Designing a minibinder against general stress protein CsbD

The target is general stress protein CsbD from Cytophagales: MIEVFATNIDSWSKARKVLNQIREAYPDYLANFDLEDCDKILRIETQGIKIDTKSIIRLLNEMNNEALLL

The starting minibinder is: VKLKSPLEKLLEYLEDIENGKYKSKDEARAKLKEFANNNNLDAEEFPFYLRILKLFYKLPTYNDDGTPAEGFLKEARKVYEDILRAWRRRQ

All structures and effects on binding described here are computed, not measured.

What happens with K54N, given that K54, on the binder's third helix, forms salt bridges with target D37 and D39 and lies against target D39 and I41? The modelled interface deteriorates sharply, and the starting design remains the current lead. The variant cannot be placed reliably on the target. Asparagine is short and neutral, so it probably cannot stand in for lysine at this acidic loop.

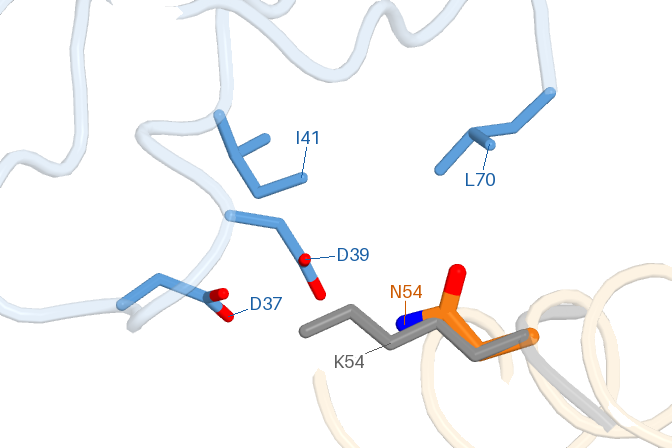
K54N is laid onto the earlier pose, with the old side chain gray, the new one orange and target D37, D39, I41 and L70 blue. Dashes in these pictures mark polar contacts in a single prediction; the description keeps to bonds found in a majority of the models.

How does R29Y+K33M+K54H fare? Besides K54, it changes the second helix, where R29 grazes target L70, and K33 pairs with target E3 and hydrogen-bonds to the backbone of L70. The combination is computed to be strongly unfavorable, with no dependable binding geometry. Losing positive charge opposite the target's acids is a plausible cause, though the replacements cannot be judged separately.

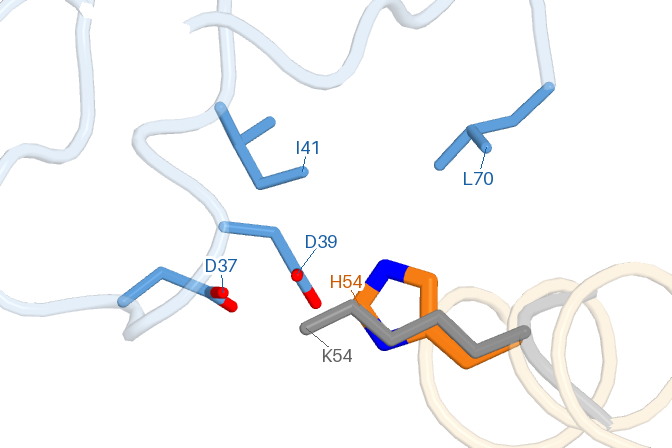
K54H is overlaid on the earlier pose beside target D37, D39, I41 and L70.

On the third helix, L53 rests against target L70 and K58 forms a salt bridge with target D39, so what does L53F+K58S do? The modelled interface deteriorates greatly, and no clear docking emerges. The aromatic ring may crowd its neighbors, the lost charge may matter, or both.

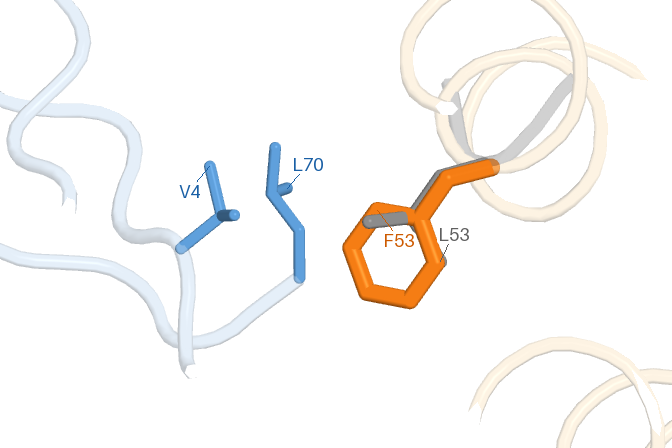
L53F is superimposed on the earlier pose near target V4 and L70.

What about K54R, which keeps a positive charge at the position facing target D37, D39 and I41? It is computed to be highly unfavorable, and the binder's placement becomes uncertain. Charge alone is apparently insufficient. Arginine's broad, flat end may fit poorly where the slimmer lysine both packs and reaches the acids.

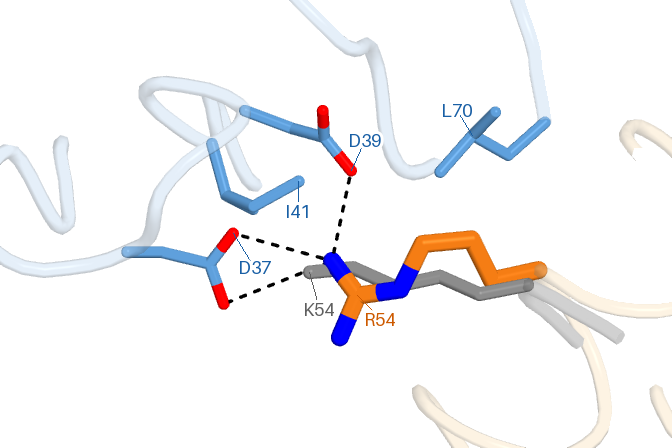
K54R is shown with target D37, D39, I41 and L70.

Since K54 also touches the nonpolar target I41, how does the hydrophobic replacement K54I compare? The modelled interface deteriorates, and no trustworthy contacts can be read from it. Isoleucine cannot form salt bridges, and the single replacements together suggest that this site needs both lysine's charge and its shape.

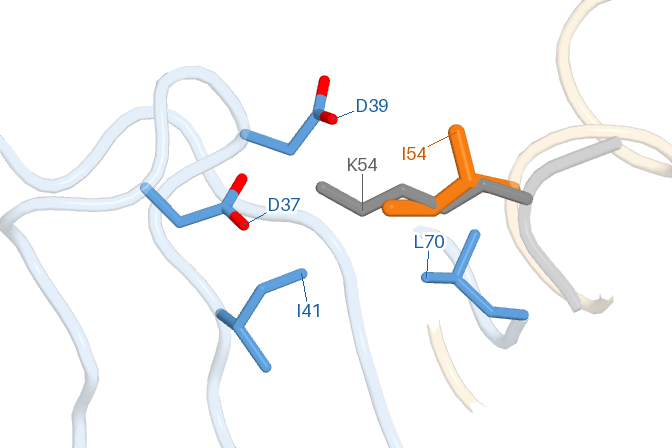
K54I appears beside target D37, D39, I41 and L70.

What follows from F46S+L50R+Y57L along the third helix, where F46 meets target V4 and R43, L50 meets target I41, and Y57 meets target L68 and L70? The trial is computed to be very unfavorable and yields no convincing complex. Removing a ring at 46 and introducing a charge at 50 could disrupt nonpolar packing on the target's strands, while the part played by leucine at 57 is unresolved.

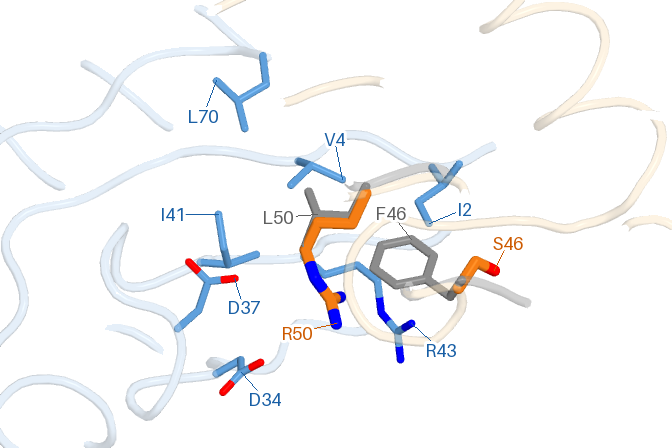
L50R and F46S are laid onto the earlier pose, with target residues including V4, I41 and R43.

What does K31A+Y57M bring, when K31 on the second helix has no lasting target contact and Y57 leans on target L68 and L70? The modelled interface improves, and this variant becomes the current lead. M57 keeps the same partners, and binder R29 gains a hydrogen bond to the backbone of target L70. Flexible methionine may settle against the leucines more easily than tyrosine, and alanine favors a helix, so either replacement could contribute.

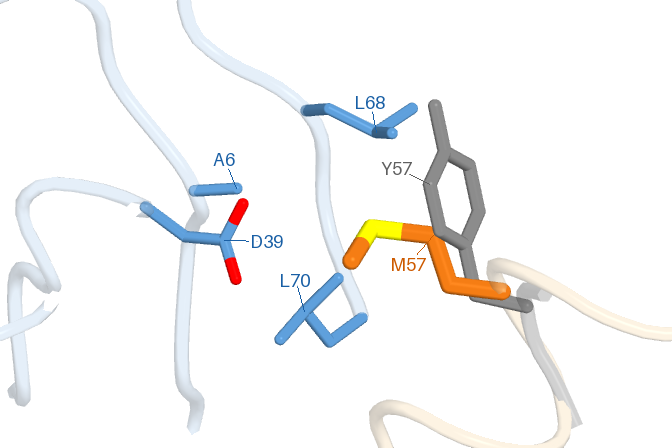
Y57M is drawn with target A6, D39, L68 and L70.

Binder N37, on the second helix, touches target M1 and hydrogen-bonds to the backbone of target I2. What happens with N37W+L50Q+K58N, which also changes the residues facing target I41 and D39? There is a large deterioration in the modelled interface, leaving no well-defined arrangement. Bulk at 37, polarity at 50 and lost charge at 58 are all possible causes.

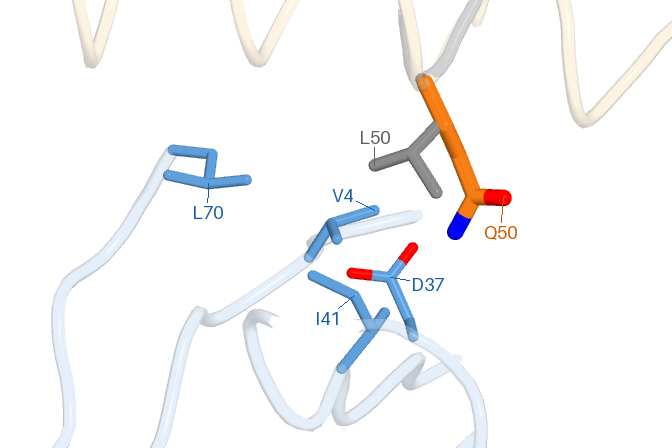
L50Q is overlaid on the earlier pose among target V4, D37, I41 and L70.

And N37K+L41E+L53P? In the current lead, N37 meets target M1 and I2, loop residue L41 has no persistent target partner, and L53 lies against target V4 and L70. This set is computed to be strongly unfavorable, and its docking is unresolved. Proline is a natural suspect because it interrupts a helix's backbone hydrogen bonding, but the new charges could also be responsible.

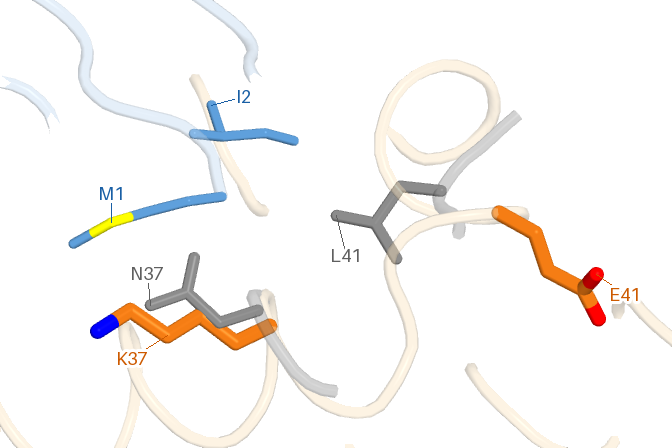
N37K and L41E are superimposed on the earlier pose near target M1 and I2.

How does N37M+L50I+M57L turn out, given that N37 contacts target M1 and I2, L50 target I41, and M57 target L68 and L70? The modelled interface deteriorates severely, with no reliable placement. Methionine cannot reproduce asparagine's side-chain hydrogen bonding, and the other replacements alter branching, which may spoil the fit even though both stay hydrophobic.

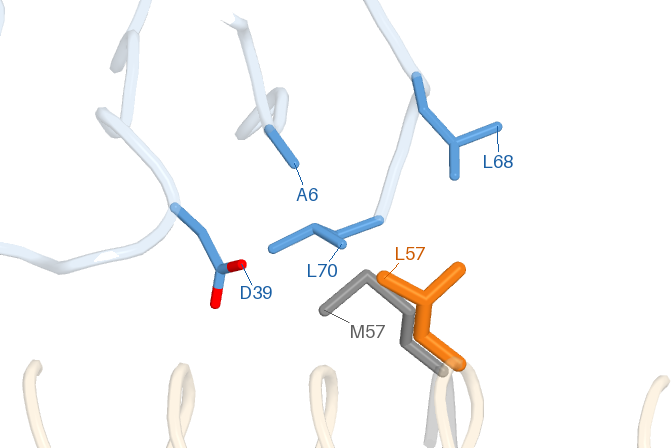
M57L is shown beside target A6, D39, L68 and L70.

What does K58R do where lysine forms a salt bridge with target D39? It is computed to be favorable and joins the current lead. R58 keeps that bridge, perhaps with better reach or hydrogen-bond geometry. The same exchange has the opposite predicted effect at 54, possibly because that lysine must also pack against the target.

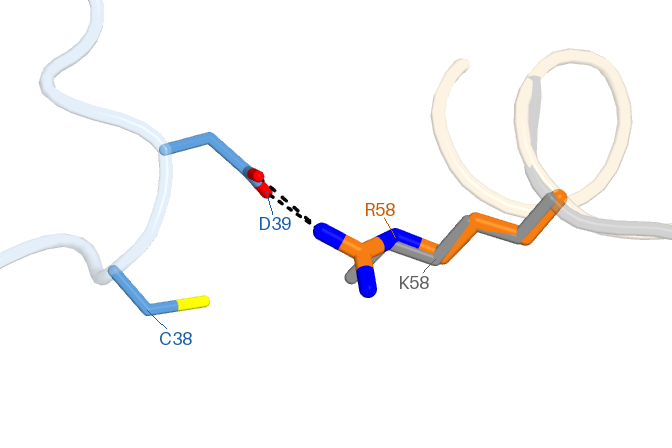
K58R appears with target C38 and D39.

What should we expect from F35I+A69K+G71I, which alters the second helix, a loop and the fourth helix at positions with no steady hold on the target? The modelled interface improves, and all three replacements are carried forward. The new residues make no lasting target contact either, so contacts do not explain the gain. An effect on the binder's own fold is possible.

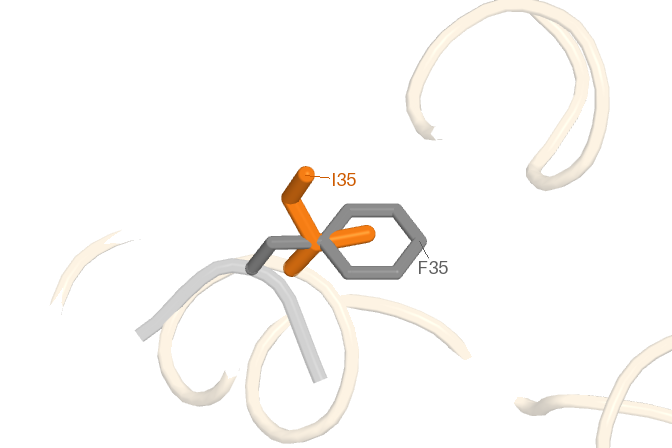
F35I is shown with no target residue near enough to draw.

How about P47S+R58K+L59G, where R58 pairs with target D39, while P47 on the third helix and L59 in the following loop have no regular target partner? The trial is computed to be unfavorable and is set aside. The restored lysine no longer holds D39 steadily, and S47 and G59 add no stable contact. Lysine makes that bridge in earlier designs, so the surroundings probably matter, perhaps through a flexible glycine loosening the helix end.

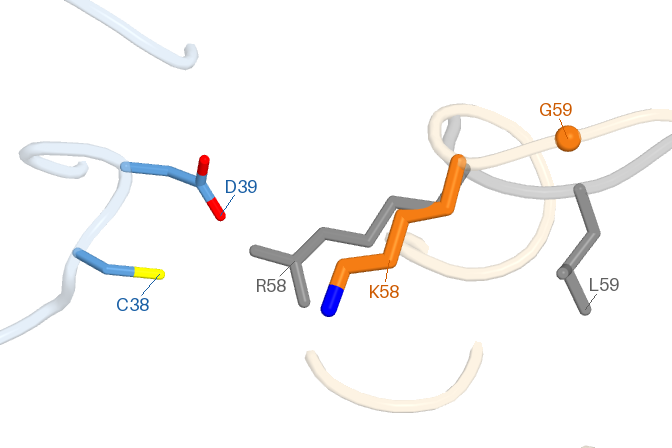
R58K and L59G are drawn near target C38 and D39.

In the current lead, R29 only brushes target L70, L41 only brushes target R43, and L53 sits against target V4 and L70. What comes of R29K+L41N+L53F? The modelled interface deteriorates steeply, and the binder finds no settled position. Both trials containing L53F go this way, which suggests that the ring is too large, although neither tests it alone.

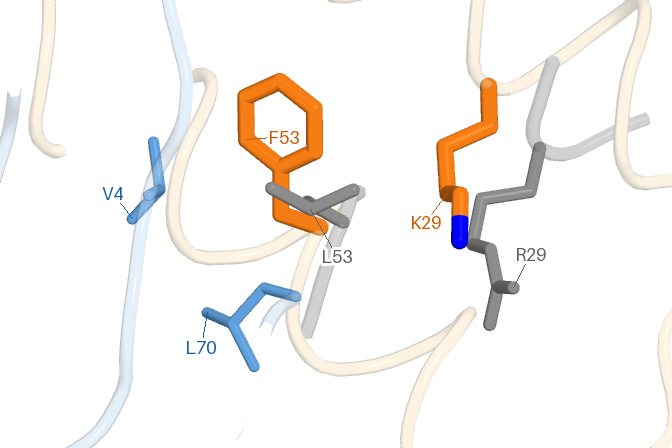
L53F and R29K appear with target V4 and L70.

What is the effect of P47S+I52L+W87K, whose positions on the third and fourth helices all lack sustained contact with the target? The combination is computed to be favorable and becomes the current lead. The new side chains also lack such contact, leaving the cause unclear. Removing a proline or a bulky tryptophan might suit the binder's helices, but P47S also occurs in an unfavorable set and cannot be credited alone.

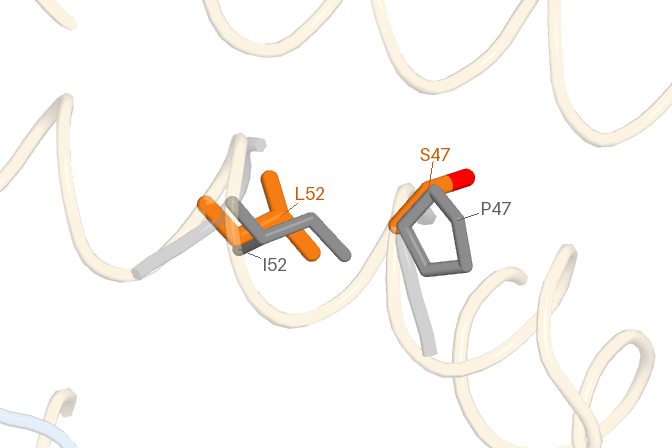
P47S and I52L are shown with no target residue within drawing range.

What does L53I do, moving a branch in the side chain that lies against target V4 and L70? The modelled interface deteriorates, so leucine stays. I53 keeps L70 but loses V4, while binder R29 regains its hydrogen bond to the backbone of target L70. Leucine's shape seems better suited to spanning this nonpolar patch, and the added bond apparently does not compensate.

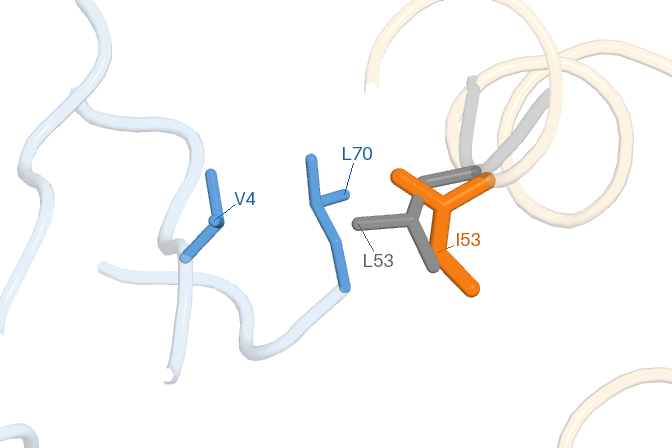
L53I is drawn beside target V4 and L70.

And F46S+L53A, where F46 covers target V4 and R43, and L53 covers target V4 and L70? The pair is computed to be highly unfavorable, with no credible bound arrangement. Both side chains shrink, which probably strips away much of the packing around target V4.

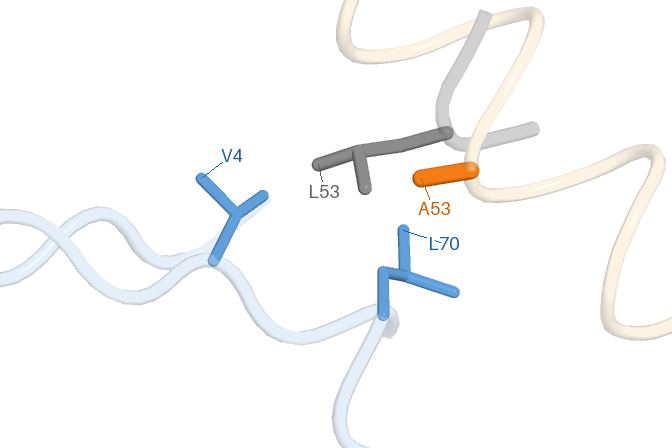
L53A appears next to target V4 and L70.

What happens with A36W+K54N, when A36 on the second helix just skims target I2 and K54 engages target D37, D39 and I41? The modelled interface deteriorates greatly, and the docking is uncertain. K54N alone has a similarly large effect in the starting design, so it may account for this result, and the tryptophan provides no evident rescue.

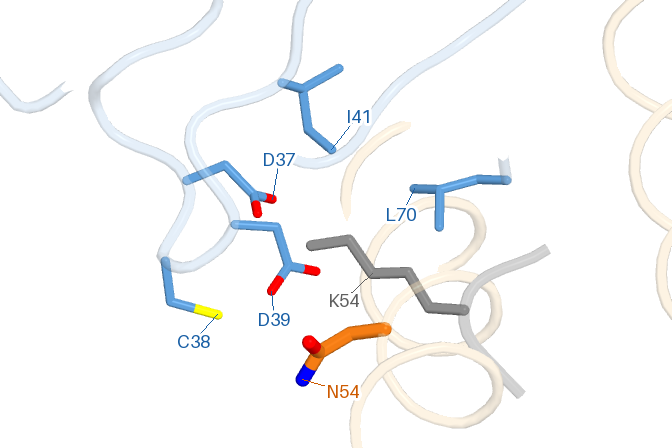
K54N is shown among target D37, C38, D39, I41 and L70.

How does N37V fare, replacing the asparagine that touches target M1 and hydrogen-bonds to the backbone of target I2? It is computed to be unfavorable and is not kept. V37 makes no steady contact with the target. Valine's side chain cannot hydrogen-bond, which suggests that a small amide suits this stretch of strand, in keeping with the combinations that put tryptophan, lysine or methionine here.

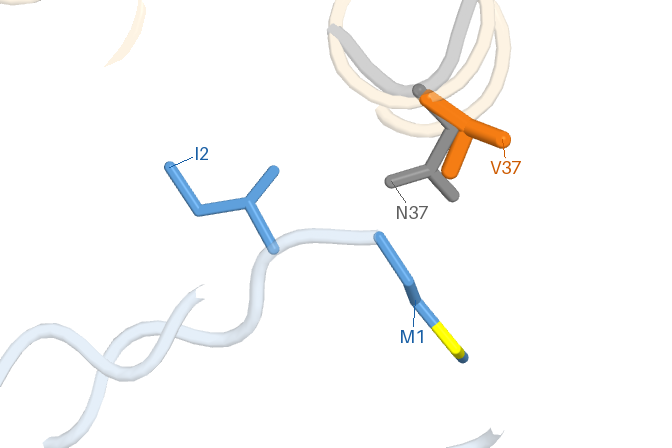
N37V is drawn with target M1 and I2.

The best design overall carries K31A+F35I+P47S+I52L+Y57M+K58R+A69K+G71I+W87K. Its modelled interface improves greatly on the start and is predicted with confidence.

Its sequence is: VKLKSPLEKLLEYLEDIENGKYKSKDEARAALKEIANNNNLDAEEFSFYLRLLKLFMRLPTYNDDGTPKEIFLKEARKVYEDILRAKRRRQ

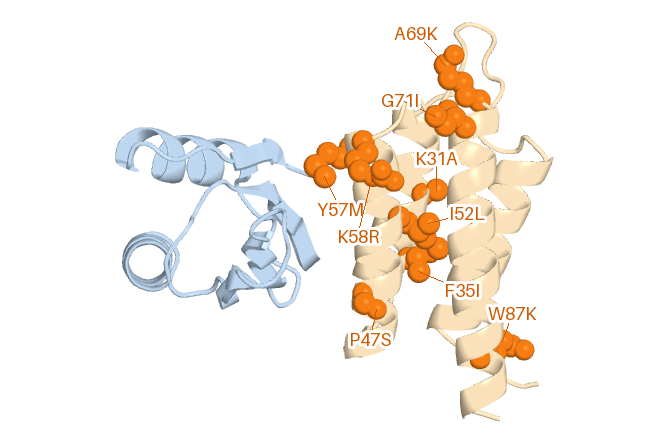
The whole final complex shows the target in pale blue, the binder in pale orange and the side chains that differ from the start as orange spheres.

What, then, does this target want from a binder? The predictions favor a helix that lays nonpolar side chains across the target's strands and nearby L70: phenylalanine at 46 against target V4 and R43, leucine at 50 against target I41, leucine at 53 against target V4 and L70, and methionine at 57 against target L68 and L70. Of these, only position 53 is tested alone. Beside this patch they favor positive charge, specifically lysine at 54 for target D37 and D39, and arginine at 58 for target D39. On the second helix, they favor keeping N37 for its hydrogen bond to the backbone of target I2 and, on less direct evidence, K33 for target E3 and the backbone of target L70.

The predictions argue against replacing binder K54, even with arginine, and against changing the shape of binder L53 or removing the amide at 37. Combinations that put small or polar residues into the nonpolar patch, or proline into the middle of its helix, also fare poorly. With the contact residues in place, the predictions leave room for gains at positions away from the interface.